# Reading the interface of a minibinder for 5-hydroxyisourate hydrolase

The starting design is a helical minibinder of 76 residues that rests its first two helices against the strands and loops of its target, 5-hydroxyisourate hydrolase from a Chloroflexota bacterium.

Target sequence: MSTHVLDTGRGAPAAGVHVTLFKLGEDDRPIRLTQALTDDDGRVRDLLERPLSPGTYRLEFSLAGRTVADDTDDQFFRRLSIDLRIDDASRSYHVPLLVAPFSMTTYRGS

Starting design: SPAVRLVRYLLRHGDDEASVSEIAHVLLITQDEEAVAEVERALRDDPKLRERFREFRRSIRNPALRAAVDRVLAAQ

In silico complex, binder last:
Amino acid sequence: MSTHVLDTGRGAPAAGVHVTLFKLGEDDRPIRLTQALTDDDGRVRDLLERPLSPGTYRLEFSLAGRTVADDTDDQFFRRLSIDLRIDDASRSYHVPLLVAPFSMTTYRGS
Amino acid sequence: SPAVRLVRYLLRHGDDEASVSEIAHVLLITQDEEAVAEVERALRDDPKLRERFREFRRSIRNPALRAAVDRVLAAQ
Repeated sequence: MSTHVLDTGRGAPAAGVHVTLFKLGEDDRPIRLTQALTDDDGRVRDLLERPLSPGTYRLEFSLAGRTVADDTDDQFFRRLSIDLRIDDASRSYHVPLLVAPFSMTTYRGS
Repeated sequence: SPAVRLVRYLLRHGDDEASVSEIAHVLLITQDEEAVAEVERALRDDPKLRERFREFRRSIRNPALRAAVDRVLAAQ
């Protein structure tokens, strides 16, 4: 699983974003699998080092301390948490995030 | 503009299917016509980029980008 965070307000990749992946266990209890920072290109290329099992995963982006635009020292969006259903654990998934001061967009890129 | 800067970045640093999808989504969100023109110009100069956009064409939701891709592909 990978991501790419782009700042559409600044027109640049978003480096230093905390990205955390969980798998939901019994009673939807989140179990942390990994955590990484986006690199200078705004990427995390390898959130998962081993094959997934099918199930519900949670991908969490922490934007705290990240400036999205010049006038957004107090960012409105602090964190995005999304739950993903993974049925085919043999493939990789790419889930990018586009951030702006007052909007965020995520999608499955692959 | 921010969209033009992002598209230029993605064109220079992207060399796979993911970057085509990212460019398409940036253009869909920003609706920047100058940034579409940047992509059209890059398509004219890069056969590998043309092939990647041909494969992605049915997923393009921005009408201006779809038209730009169609113009370049028809000229081949």

Every structure and binding effect described here is predicted by computation rather than measured.

In helix 1 of the binder, Pro2 lies against target Gly9, while Arg5 hydrogen-bonds to the backbone of target Arg10 and touches Gly11. Binder Leu6 nestles among the target's Leu6, Thr8, Gly11 and Ala12, and binder Leu10 also meets target Leu6. Binder Tyr9 rests on target Pro13 and hydrogen-bonds to Asp41. In helix 2, Glu22 hydrogen-bonds to target His4, while His25, Val26 and Ile29 contact target Tyr107, Leu98 and Thr105, respectively.

Each design makes substitutions in the baseline, the best binder so far, and is compared with it.

## 1. What does His13Gln do in helix 1?

The substitution is computed to be favorable. Binder His13 only grazes target Arg43, whereas glutamine forms a hydrogen bond with it, and binder Tyr9 gains contact with target His4. A flexible amide may reach the arginine more easily than a ring can. Gln13 joins the baseline.

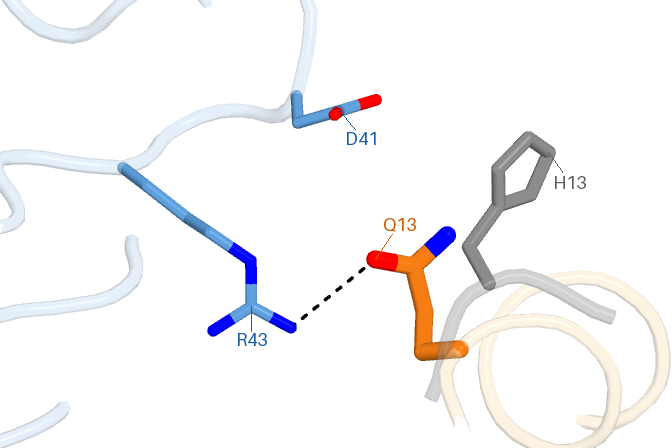
His13Gln near target Asp41 and Arg43, with the old side chain in gray, the new one in orange and target residues in blue. In every panel, a dashed line is a polar contact in that particular model; the text counts only contacts that most of the models share.

## 2. How does Glu22His fare in helix 2?

This design ranks lower and is set aside. The new histidine touches target His4, Pro96 and Tyr107 and hydrogen-bonds to Tyr107, but the glutamate's hydrogen bond to His4 is gone. A carboxylate seems to suit this spot better than a ring with wider contacts.

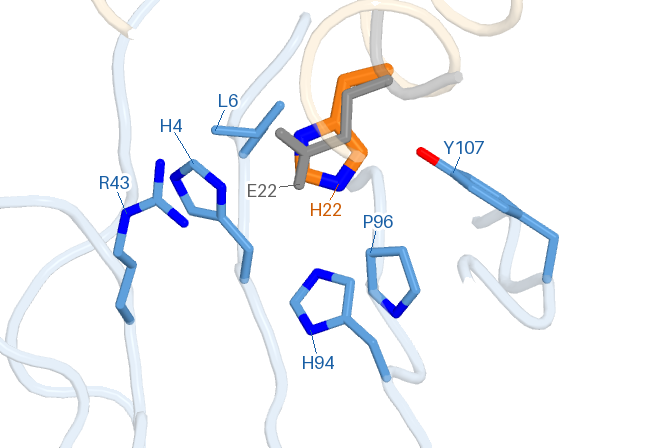
Glu22His with target His4, Pro96 and Tyr107.

## 3. What follows from Arg5Met in helix 1?

The calculation sees essentially no difference, so Arg5 stays. Methionine keeps the contact with target Gly11 but loses the hydrogen bond to the backbone of target Arg10. That bond apparently adds little, perhaps because water can replace it.

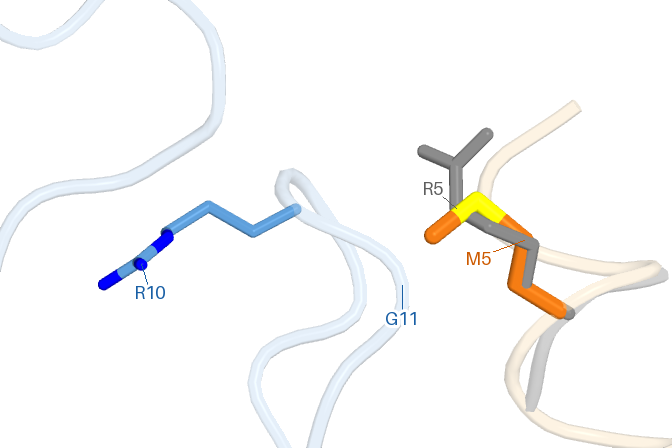
Arg5Met beside target Arg10 and Gly11.

## 4. What happens with Leu6Met in the binder?

Expected affinity is about the same, and the baseline stands. Methionine still meets target Leu6, Gly11 and Ala12, though no longer Thr8. Elsewhere, binder Glu22 gains contact with target Leu6, and binder Ile29 with target Leu98. A flexible hydrophobic chain of similar size appears to fill this space adequately.

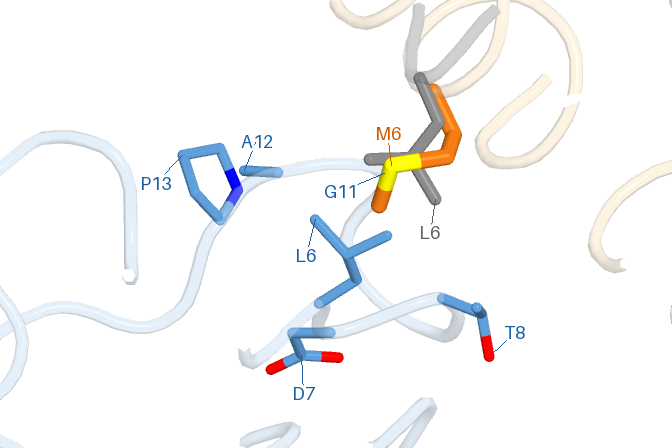
Binder Leu6Met among target Leu6, Thr8, Gly11 and Ala12.

## 5. How does Arg5Ala compare?

It ranks level with the baseline and is not kept. Even alanine touches target Gly11, although the hydrogen bond to the target's Arg10 backbone again disappears. Position 5 seems to need neither length nor charge.

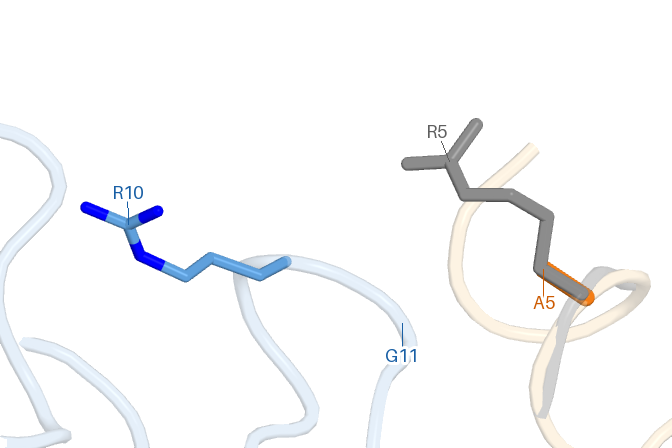
Arg5Ala next to target Arg10 and Gly11.

## 6. What do Arg5Gln and Glu22Trp do together?

The pair is strongly disfavored by the calculation and is dropped. Gln5 retains only the contact with target Gly11. Trp22 still hydrogen-bonds to target His4 and spreads onto Leu6, Pro96 and Leu98, so added contact is no guarantee of improvement. Given the tolerance at position 5, the bulky, uncharged tryptophan is the likelier cause, though it is not tested alone.

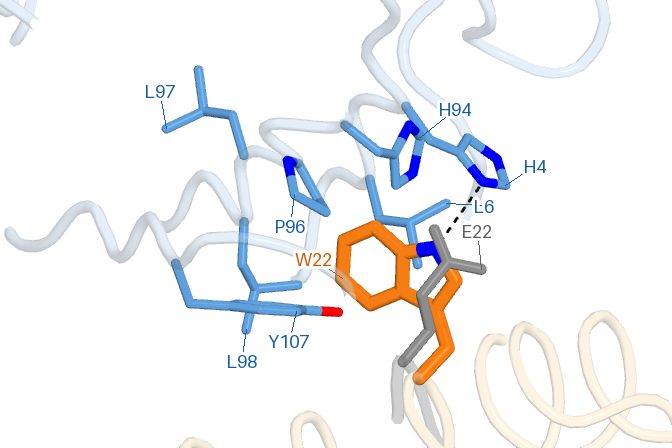
Glu22Trp with target His4, Leu6, Pro96 and Leu98.

## 7. What comes of Ile29Met with Lys48Arg?

The result is computed to be neutral, and neither substitution is kept. Met29 trades the isoleucine's contact with target Thr105 for Thr8, Leu98, Ser103 and Met104, a longer reach with no evident benefit. Binder position 48, in helix 4, makes no lasting contact with the target as either lysine or arginine.

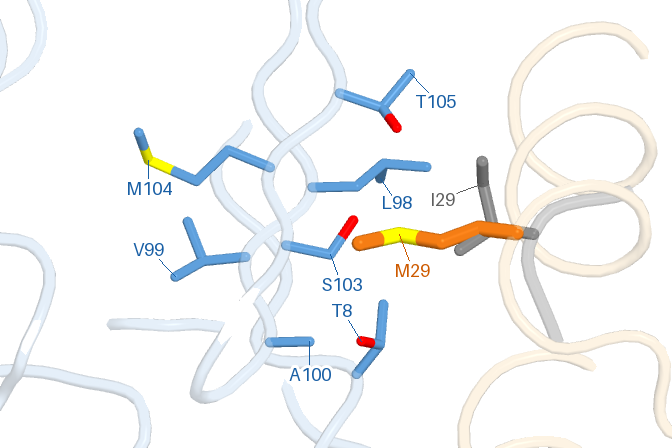
Ile29Met among target Thr8, Leu98, Ser103, Met104 and Thr105.

## 8. What happens with Leu6Phe in the binder?

This substitution is expected to reduce affinity sharply, so leucine remains. The calculation cannot place the binder with confidence, leaving no reliable new contacts to describe. The space bounded by target Leu6, Thr8, Gly11 and Ala12 accepts leucine or methionine but is plausibly too tight for a rigid aromatic ring.

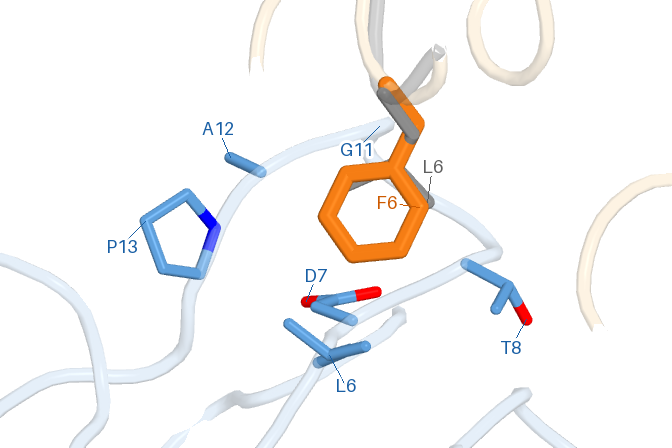
Binder Leu6Phe with target Leu6, Thr8, Gly11 and Ala12.

## 9. How do Arg5Gln and Glu22Asp fare as a pair?

Together they are computed to be unfavorable and are discarded. Gln5 again touches target Gly11 without the backbone hydrogen bond. Asp22 keeps the negative charge but leaves target His4 and hydrogen-bonds to Tyr107 instead. Although the effects are not separated, the variants at position 22 suggest that glutamate's reach, slim shape and charge matter in combination.

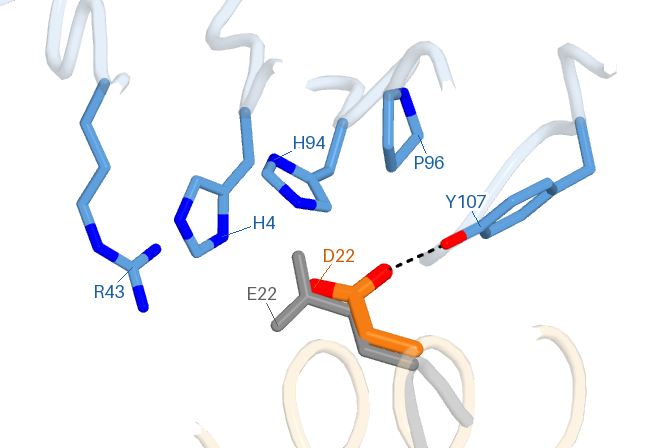
Glu22Asp near target His4 and Tyr107.

## 10. What do Ser21Thr and His25Phe do in helix 2?

The ranking hardly moves, and the baseline is retained. Thr21 settles against target Tyr107, which serine only brushes. Phe25 keeps the histidine's contact with Tyr107 and adds target Thr105, while binder Ile29 picks up target Leu98. Either flat ring seems acceptable beside the tyrosine.

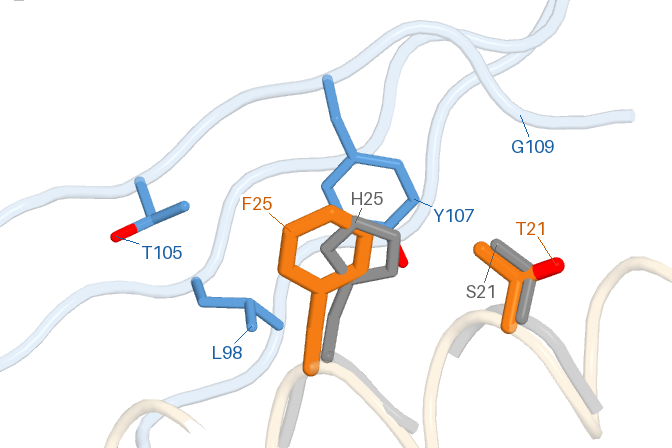
Ser21Thr and His25Phe near target Thr105 and Tyr107.

## 11. What follows from Ala18Tyr with Ser19Val?

The calculation favors this design, and both substitutions enter the baseline. Where Ala18 scarcely reaches target His94, tyrosine lies against His94, Gly109 and Ser110. Position 19 has no persistent target contact before or after.

Elsewhere, binder Asp16 forms a salt bridge with target Arg43, binder Glu22 hydrogen-bonds to target His94, and binder Ile29 meets target Leu98. The tyrosine may help by covering unused surface, but valine could also influence how the helix sits, so the credit belongs to the pair.

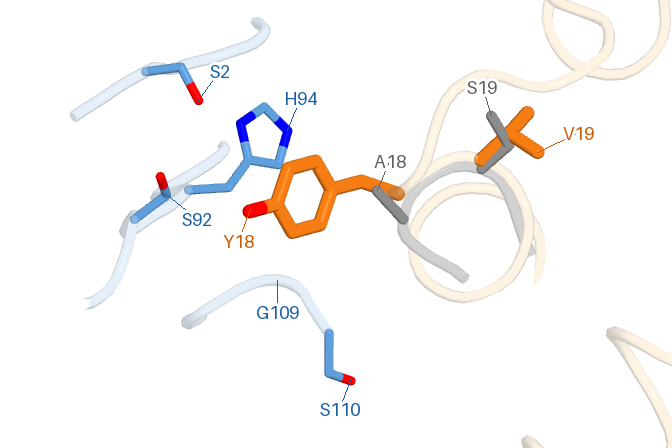
Ala18Tyr and Ser19Val near target His94, Gly109 and Ser110.

## 12. How does Leu10Pro affect the design?

It ranks far lower and is not adopted. The leucine's contact with target Leu6 gives way to a faint touch on target Arg43. Binder Arg5 also loses its contact with target Gly11, and binder Tyr9 loses its hydrogen bond and packing with target His4. Proline lacks the backbone hydrogen a helix needs, so these wider losses probably reflect distortion of helix 1.

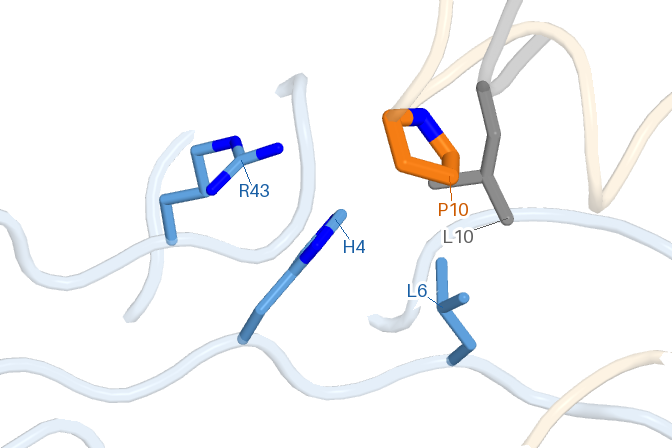
Leu10Pro with target His4, Leu6 and Arg43.

## 13. What comes of Pro2Leu with His25Val?

A large drop in affinity is expected, and the baseline holds. Leu2 keeps the proline's contact with target Gly9 and adds Arg10, while Val25 still touches target Tyr107. These contacts do not explain the drop. Losing proline's rigidity or histidine's flat ring could each contribute.

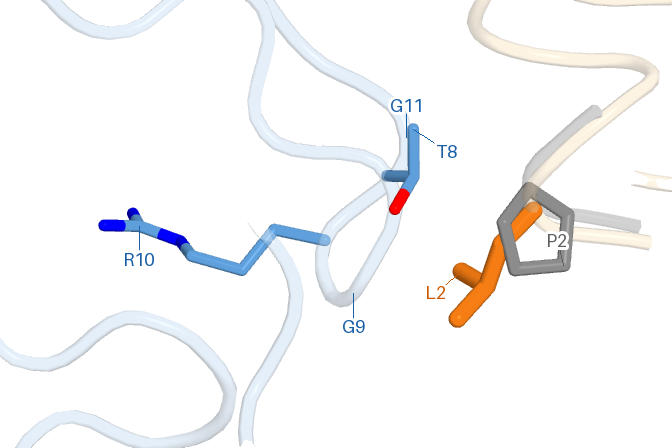
Pro2Leu beside target Gly9 and Arg10.

## 14. What does Arg66Ala do in helix 5?

The computed effect is negligible, and Arg66 stays. Neither side chain makes sustained contact with the target, which fits a position away from the interface.

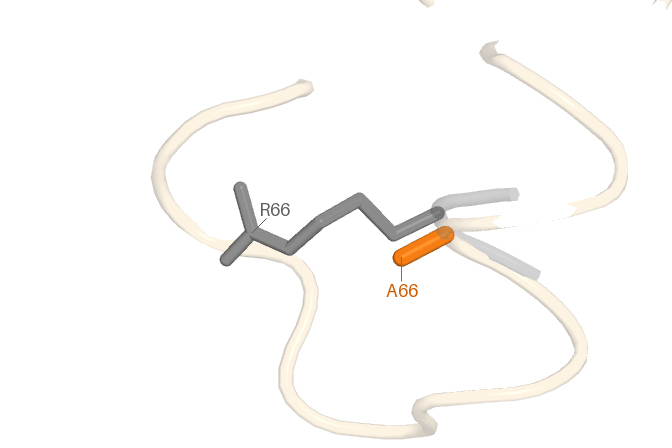
Arg66Ala, with no target residue close enough to be drawn.

## 15. How does Ile29Val compare?

The substitution is expected to enhance affinity, and Val29 becomes part of the baseline. Both residues contact target Leu98 and Thr105, so the contacts offer no explanation. Valine is shorter by one carbon and may fit more comfortably, whereas the longer methionine in design 7 shows no advantage.

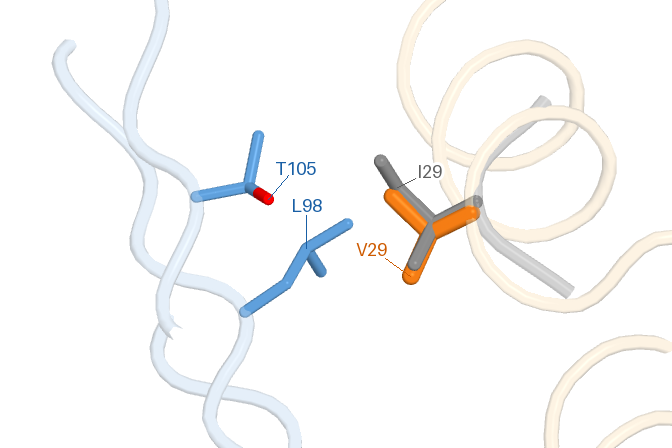
Ile29Val against target Leu98 and Thr105.

## 16. What happens with Pro2Val?

Valine is disfavored by the calculation, so Pro2 remains. The contact shifts from target Gly9 to Arg10 and Gly11. Proline is well suited to the start of a helix, and its compact ring may fit this target loop particularly well.

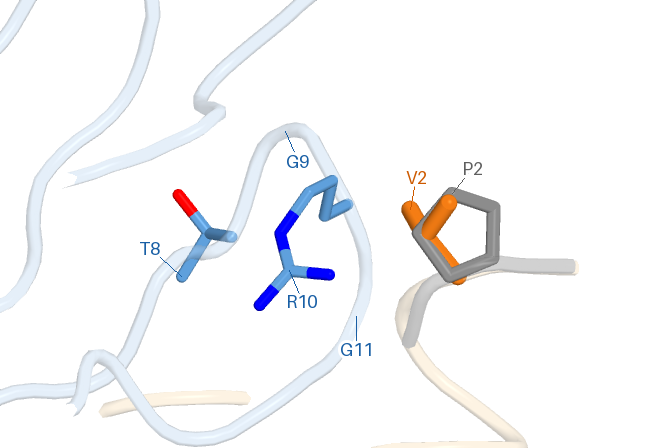
Pro2Val beside target Gly9, Arg10 and Gly11.

## 17. What do Pro2Thr and His25Ile do together?

They are computed to be highly unfavorable and are not kept. Thr2 touches target Gly9 and Arg10 and hydrogen-bonds to the backbone of Thr8. Ile25 adds target Leu98 to the contact with Tyr107, but binder Tyr9 loses its packing against target Asp41. As in design 13, proline is removed while a side chain branched near the backbone replaces His25, and their shares of the loss cannot be separated.

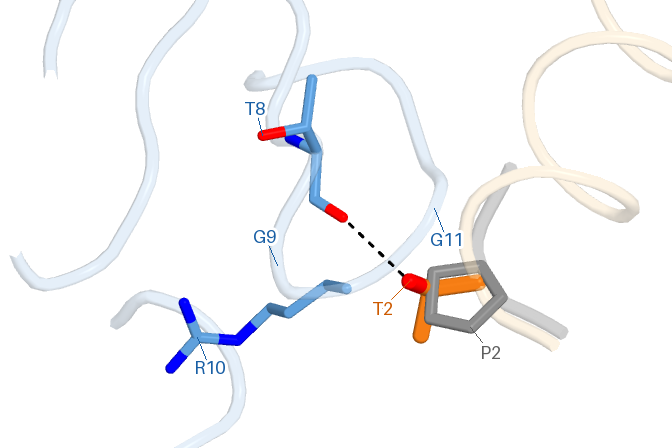
Pro2Thr near target Thr8, Gly9 and Arg10.

## The best design and what the target asks for

The best binder is design 15, which carries His13Gln, Ala18Tyr, Ser19Val and Ile29Val. It ranks far higher than the start, and its interface is predicted with confidence.

Final design: SPAVRLVRYLLRQGDDEYVVSEIAHVLLVTQDEEAVAEVERALRDDPKLRERFREFRRSIRNPALRAAVDRVLAAQ

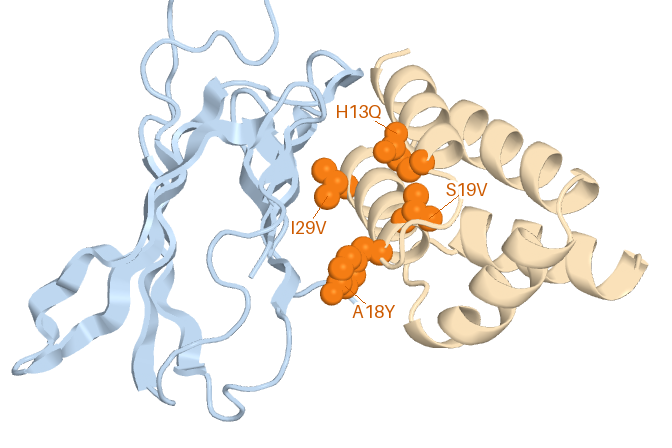
The whole final complex, with the target in pale blue, the binder in pale orange and side chains that differ from the start as orange spheres.

In and just after helix 1, the predictions favor Pro2 against target Gly9 and a medium-sized, nonaromatic hydrophobe at binder position 6. Binder Leu10 adds to the packing on target Leu6, and Tyr9 hydrogen-bonds to target His4 and the Asp41 backbone. Gln13 is preferred to histidine, although in the final model target Arg43 pairs with binder Asp16 instead.

In helix 2, they favor Tyr18, introduced with Val19, over the target's His94 region, and Glu22 hydrogen-bonding to target His4 and His94. A flat ring at position 25 appears to suit target Tyr107. Compact side chains complete the interface, with Val26 on target Leu98, Val29 on Leu98 and Thr105, and Thr30 on Thr8.

Binder positions 5 and 66 appear tolerant. The predictions argue against phenylalanine at position 6, proline at 10, and replacing Pro2 or Glu22. Valine or isoleucine at 25 is also suspect, though each is tried only alongside a change at position 2.